The target is a bacterial CENP-V/GFA domain-containing protein.

Target sequence: MTLKGSCACGEVSYQITDPLKLVGNCHCSICRKTHGAAYVTWGIIAPGQFRWVTGEDAVVHRESSPGRTRCFCGKCGSPLASAHEGKVGEIVVGTLDDHPGSGPGEHIFVASKAPWHEITDNLPQHPEWPPGFTP

Starting minibinder: GKIDISSPEKIGEFMKELFKELFKKYGADLFDPENYENEEEETEALAKAGKEVMPDYSEEELREAIAKFLDNPYAYIWVNSFVAQLRAN

The two are predicted to dock like this:
Amino acid sequence: MTLKGSCACGEVSYQITDPLKLVGNCHCSICRKTHGAAYVTWGIIAPGQFRWVTGEDAVVHRESSPGRTRCFCGKCGSPLASAHEGKVGEIVVGTLDDHPGSGPGEHIFVASKAPWHEITDNLPQHPEWPPGFTP
Amino acid sequence: GKIDISSPEKIGEFMKELFKELFKKYGADLFDPENYENEEEETEALAKAGKEVMPDYSEEELREAIAKFLDNPYAYIWVNSFVAQLRAN
Repeated sequence: MTLKGSCACGEVSYQITDPLKLVGNCHCSICRKTHGAAYVTWGIIAPGQFRWVTGEDAVVHRESSPGRTRCFCGKCGSPLASAHEGKVGEIVVGTLDDHPGSGPGEHIFVASKAPWHEITDNLPQHPEWPPGFTP
Repeated sequence: GKIDISSPEKIGEFMKELFKELFKKYGADLFDPENYENEEEETEALAKAGKEVMPDYSEEELREAIAKFLDNPYAYIWVNSFVAQLRAN
């Protein structure tokens, strides 16, 4: 049940004790810019499932919106996770060293999709959050 | 009363009102998952507290609605965002 992940340089590693609750692609502009990518594949986790295993002192925490911080390796720059009120709620699936068990099940924030990127799968697409979660 | 749990939208509408009243009376600590051993304990605590602020609903109705809300993968992200907004006001 334990999934392990690490940054590109190997300095930082983490683990998750339970399966991911959801794998999804976020197309919001902050995700695109902070990762230098067309979108980011996030794995959502239950509270209390995450811990840093090695290199926690090298993790840099950067607030990207009120109450949300992005965690990346301060040595190599790999984005690893996102925290909400100081608690990690998502991991960057590309940093997993183990298979997450499933690929993405949906796209969110498609209203902010990069104009040069074309979604070619048949997964559900939400303009912003899924129904019931508008702040 | 009866809580409308027929859709994510209806559940979300109810949870905004419930969590506003809970925050007003109990503060942010009630919503911190680290204060509970698991989601079931959190759901039970929120339902008990919910009965105090919304006595027209049974604890069982509250528990069912809260459990259904927290089962959604996005719920904790939403809760933390909502609590952050309430702290600011």

All structures and changes in binding described here were computed, not measured.

## Round 1: A75S

Binder Ala75, in helix 4, only grazed the target's Phe133. For A75S, the predicted outcome was essentially no change in affinity. Serine made the same glancing contact, so its hydroxyl probably had little to offer. The starting design remained the template, the best design so far.

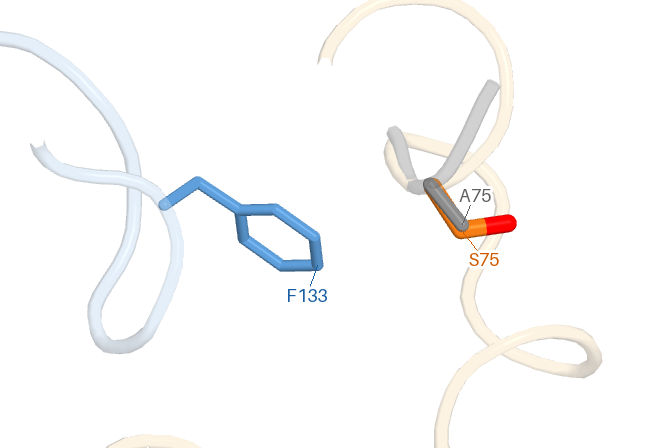
A75S beside target Phe133, with the old side chain gray, the new one orange and target residues blue. Throughout, dashed lines are the polar contacts of just the one model drawn; the description keeps to bonds found in a majority of the models.

## Round 2: P33F/P73I

Binder Pro33, in a loop, lay against target Pro47, and Pro73, in helix 4, against target Leu22. Per the model, P33F/P73I probably impaired recognition severely. No reliable pose emerged. The rigid prolines may have helped shape the binding surface, but their effects could not be separated.

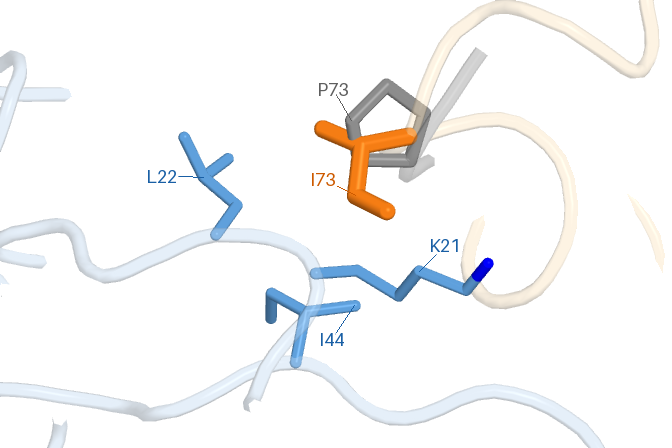
P73I with target Lys21, Leu22 and Ile44.

## Round 3: L30K/I77F

The binder's loop residue Leu30 had no consistent target contact, while Ile77 in helix 4 rested on target Ile44 and His84. The L30K/I77F complex was predicted to be looser. The binder could not be placed with confidence; the ring may have crowded the interface, or the lysine unsettled the fold.

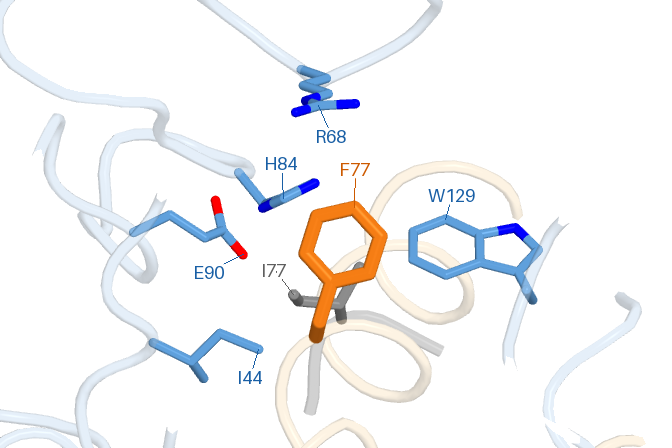
I77F with target Ile44, His84, Glu90 and Trp129.

## Round 4: N80R

Asn80, in binder helix 4, touched target His84 and Glu85. For N80R, the computed binding verdict was favorable, and it became the template. Arginine kept both contacts and reached target Lys87, whose salt bridge switched from binder Asp32 to Glu34. A long, positive side chain plausibly suited the neighborhood of acidic Glu85.

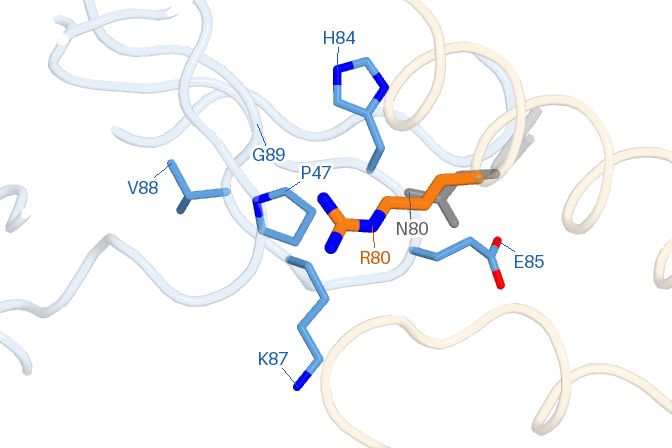
N80R with target His84, Glu85 and Lys87.

## Round 5: E34Y

The binder's loop residue Glu34 touched target Gly48 and formed a salt bridge with target Lys87. Predicted binding under E34Y was impaired. Tyrosine lay against target Pro47 and Lys87 but could not pair charges, a likely cost, and binder Tyr74 lost contact with target Phe133.

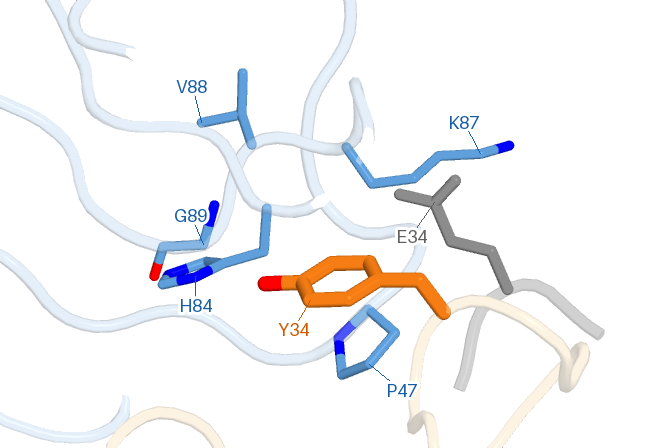
E34Y with target Pro47 and Lys87, the old binder laid onto the new pose.

## Round 6: E9D

Glu9, in binder helix 1, leaned on target Pro131. For E9D, the prediction was about the same affinity. Aspartate kept that contact and added a hydrogen bond to the backbone of target Gly132, apparently worth little. The template retained glutamate.

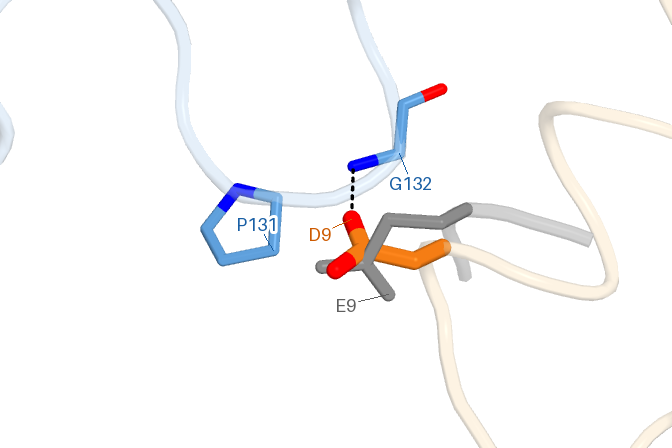
E9D with target Pro131 and Gly132.

## Round 7: R80D

Binder Arg80 spanned target His84, Glu85 and Lys87. According to the model, R80D probably weakened recognition. Aspartate reached only His84, although binder Ile77 picked up target Glu90. Shorter reach and a negative charge near Glu85 could both have contributed, and arginine stayed.

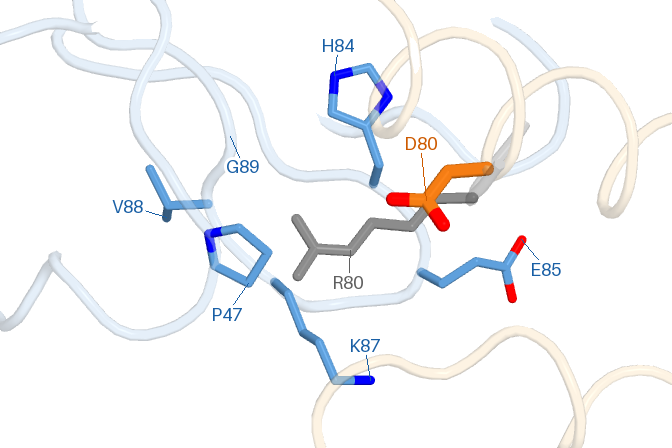
R80D with target His84, Glu85 and Lys87.

## Round 8: A84V

Ala84, farther along binder helix 4, touched only target Glu85. The A84V complex was predicted to be much tighter, and became the template. Valine also reached the target loop at Pro66 and Gly67, probably filling space that alanine left empty. Binder Ile77 traded target His84 for Glu90 and Trp129, and binder Trp78 gained target Pro135, suggesting that the helix had resettled. Binder Lys16 lost a hydrogen bond to Pro135's backbone.

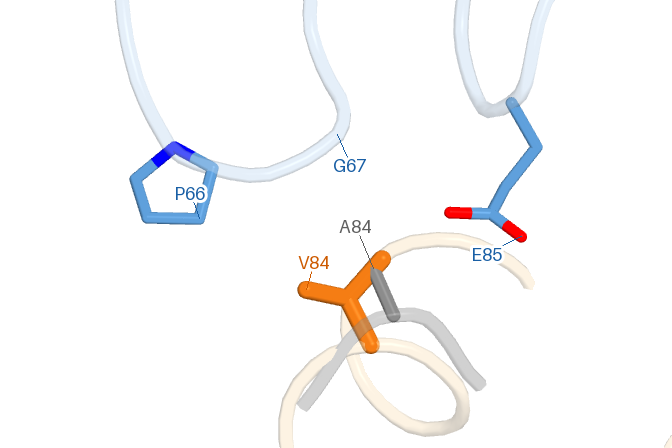
A84V with target Pro66, Gly67 and Glu85.

## Round 9: E34Y

In the Val84 template, binder Glu34 still paired with target Lys87. The modelled verdict on E34Y here was strongly unfavorable. Tyrosine touched target Pro47, Gly48 and Lys87, but the charge pair vanished, as did binder Trp78's hydrogen bond to the backbone of target Thr134. A new salt bridge from binder Glu39 to target Lys21 apparently could not compensate.

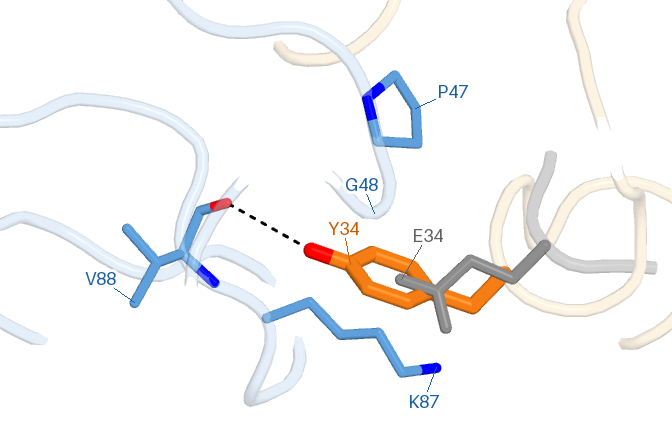
E34Y with target Pro47, Gly48 and Lys87.

## Round 10: E9M

Binder Glu9 sat against target Pro131. Under E9M, computed binding was badly impaired. The model found no trustworthy arrangement of the complex. Since aspartate had been tolerated, this position may need an acidic, or at least polar, side chain, though the contacts did not show why.

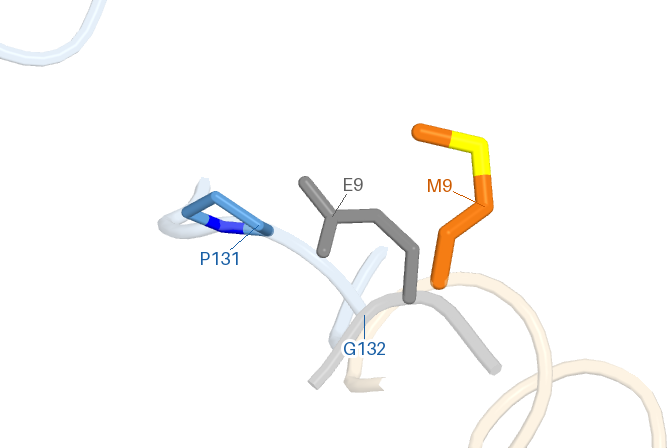
E9M with target Pro131 and Gly132.

## Round 11: L22I/E34Y

Leu22, in binder helix 1, made no lasting target contact, while Glu34 was paired with target Lys87. For L22I/E34Y, the predicted outcome was a large loss of affinity. Ile22 stayed off the interface. Tyr34 hydrogen-bonded to the backbone of target Gly48 but lacked the salt bridge, and binder Trp78 and Ser81 left target Pro135. E34Y alone had done comparable damage, so isoleucine need not have contributed.

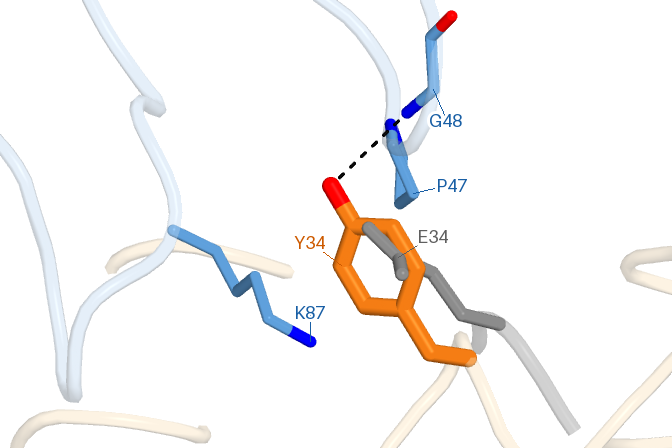
E34Y with target Pro47, Gly48 and Lys87.

## Round 12: E34Y/S81L

Binder Glu34 engaged target Lys87, and Ser81 in helix 4 touched target Pro135. Per the model, E34Y/S81L probably impaired recognition greatly. Leucine added target Trp129, but the Lys87 salt bridge went, and binder Val84 lost target Glu85. Leucine did not rescue the tyrosine, and its own effect remained unclear.

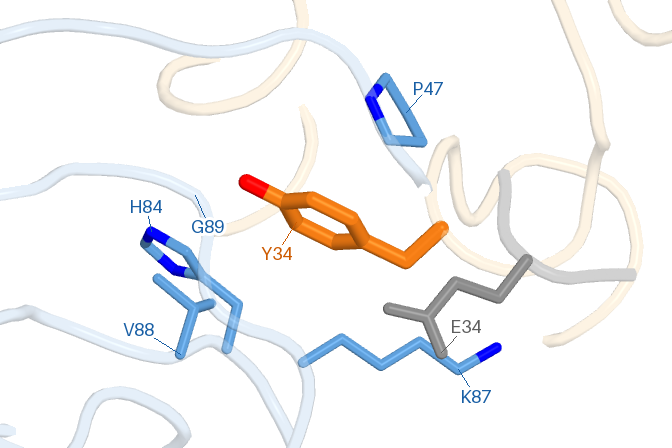
E34Y with target Pro47 and Lys87, the old binder laid onto the new pose.

## Round 13: D32M/W78F

The binder's loop residue Asp32 brushed target Lys87. Trp78, in helix 4, covered target Phe133, Thr134 and Pro135 and hydrogen-bonded to the Thr134 backbone. The D32M/W78F complex was expected to be looser. Met32 made no regular contact, and binder Glu34 lost its salt bridge. Phe78 gave up Pro135 and, lacking the indole NH, the hydrogen bond. Either mutation could have been responsible.

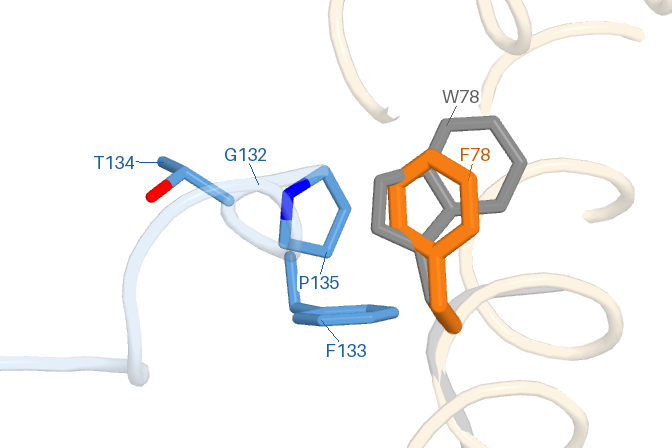
W78F with target Phe133, Thr134 and Pro135.

## Round 14: P8E/W78F

Pro8, in binder helix 1, met target Pro131, while Trp78 lay along the target's C-terminal tail. The predicted binding verdict on P8E/W78F was unfavorable. Glu8 touched target Phe133 instead. Phe78 kept tryptophan's packing partners but not its hydrogen bond. That loss, shared with the previous round, was suggestive, although W78F was never tried alone.

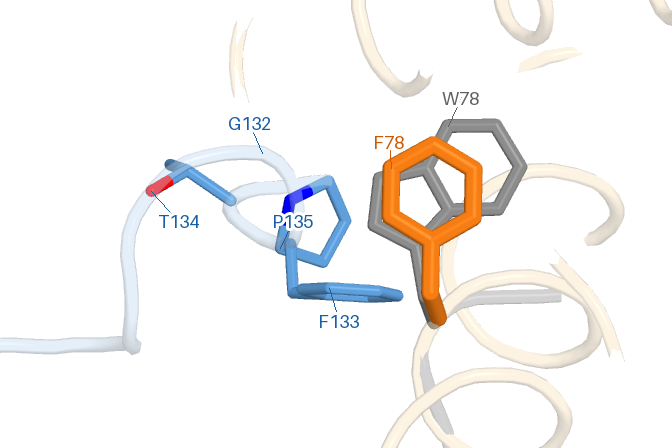
W78F with target Phe133, Thr134 and Pro135.

## Round 15: Y76F/S81K

In binder helix 4, Tyr76 rested on target Pro47 and Ser81 on target Pro135. Modelled binding under Y76F/S81K was sharply reduced. Phe76 added target Gly89, Lys81 shifted to target Trp129, and binder Trp78 lost target Thr134, hydrogen bond included. A poorer hold on the tail may have mattered, but this pair could not show which mutation caused it.

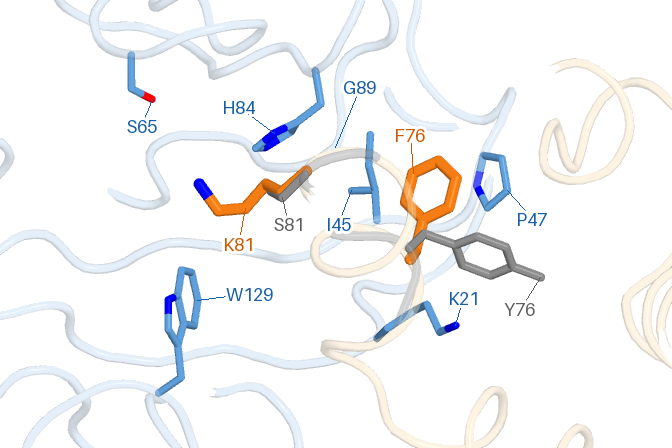
Y76F/S81K with target Pro47, Gly89 and Trp129.

## Round 16: Y74F

Tyr74, in binder helix 4, nestled among target Leu22, Ile44, Ile108, Trp129, Pro130 and Phe133 and hydrogen-bonded to target Glu106. For Y74F, a large drop in affinity was predicted. Phenylalanine kept the same neighbors but lost the bond, probably leaving Glu106's carboxylate short of a partner in a largely nonpolar pocket. Binder Ile77 and Trp78 also shed contacts.

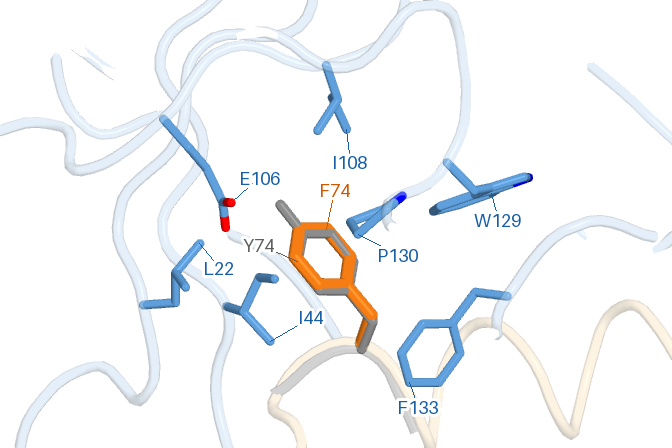
Y74F with target Leu22, Ile44, Glu106, Ile108 and Trp129.

## Round 17: Y76F

Binder Tyr76 lay against target Pro47. Per the model, Y76F by itself probably impaired recognition severely. The ring again reached target Gly89, while binder Trp78 and Ser81 lost target Pro135. Tyr76 had shown no hydrogen bond to the target, so the local contacts did not explain so large an effect.

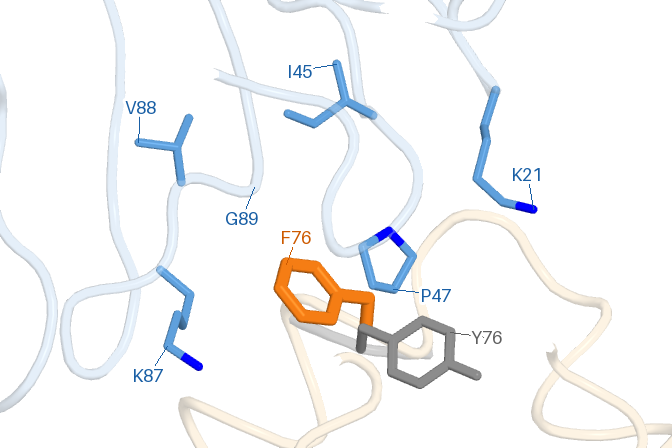
Y76F with target Pro47 and Gly89.

## Round 18: E34D

Binder Glu34 formed its salt bridge with target Lys87. The E34D complex was predicted to be looser than the template's. Aspartate preserved the bridge, yet binder Trp78 lost its packing against target Thr134. Charge alone therefore seemed insufficient; glutamate's extra length may have allowed pairing without pulling the binder out of position.

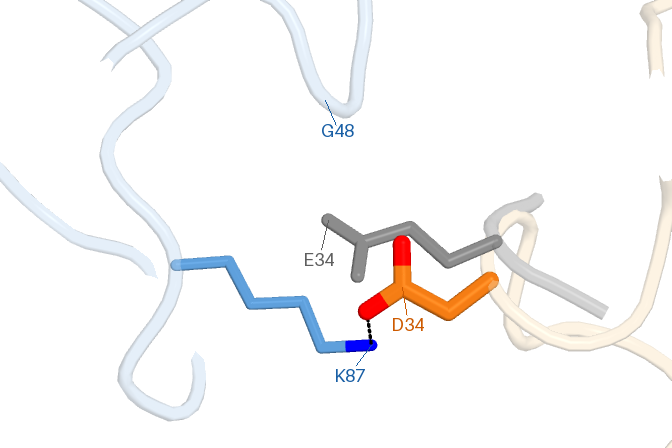
E34D with target Gly48 and Lys87.

## Round 19: E39L/Y76L

Glu39, in binder helix 2, skimmed target Lys21, and Tyr76 sat on target Pro47. For E39L/Y76L, the computed verdict was favorable, and this became the template. Leu39 had no persistent target contact, while Leu76 kept Pro47. Binder Pro73 gained target Ile44, and binder Arg80 lost target Lys87. Leucine may have fitted more snugly than either aromatic ring, but neither mutation was tested alone.

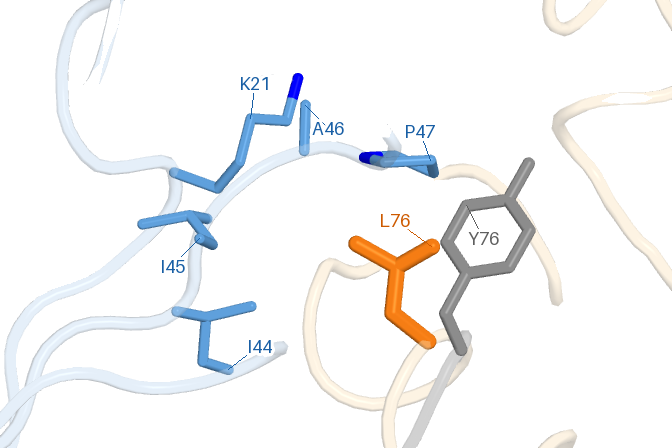
Y76L with target Lys21, Ile44 and Pro47.

## What the target wants

The best design carried E39L/Y76L/N80R/A84V. Its modelled interface was confident, and its predicted binding far exceeded that of the starting design.

Final sequence: GKIDISSPEKIGEFMKELFKELFKKYGADLFDPENYENLEEETEALAKAGKEVMPDYSEEELREAIAKFLDNPYALIWVRSFVVQLRAN

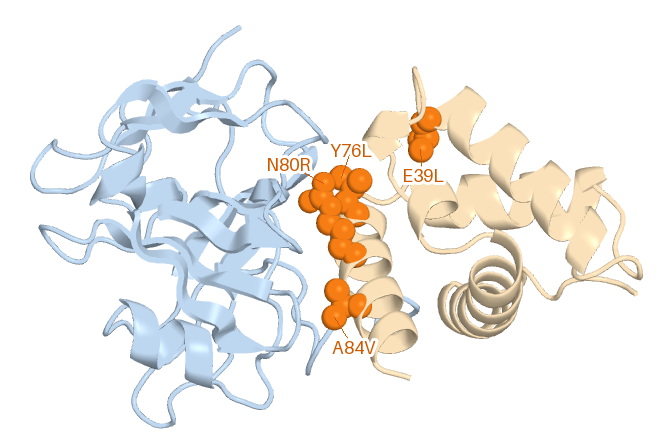
The final complex, with the target pale blue, the binder pale orange and side chains that differ from the start as orange spheres.

The predictions favor an interface carried by binder helix 4. Position 74 calls for tyrosine, its ring in the target's hydrophobic pocket and its hydroxyl on target Glu106. Valine at 84 fits against target Pro66 and Gly67, and arginine at 80, near target His84 and Glu85, is preferred to asparagine or aspartate. Paired mutations more tentatively support leucine at 76 against target Pro47, isoleucine at 77 against target Ile44, and tryptophan at 78 along the tail. Outside this helix, the predictions favor glutamate at 34 opposite target Lys87, and either acidic residue at 9.

They argue against phenylalanine at binder positions 74 or 76, tyrosine or aspartate at 34, methionine at 9, and replacing Pro33 and Pro73 together. Extra contacts were not enough in themselves: modelled binding repeatedly fell when they came at the expense of an existing polar interaction.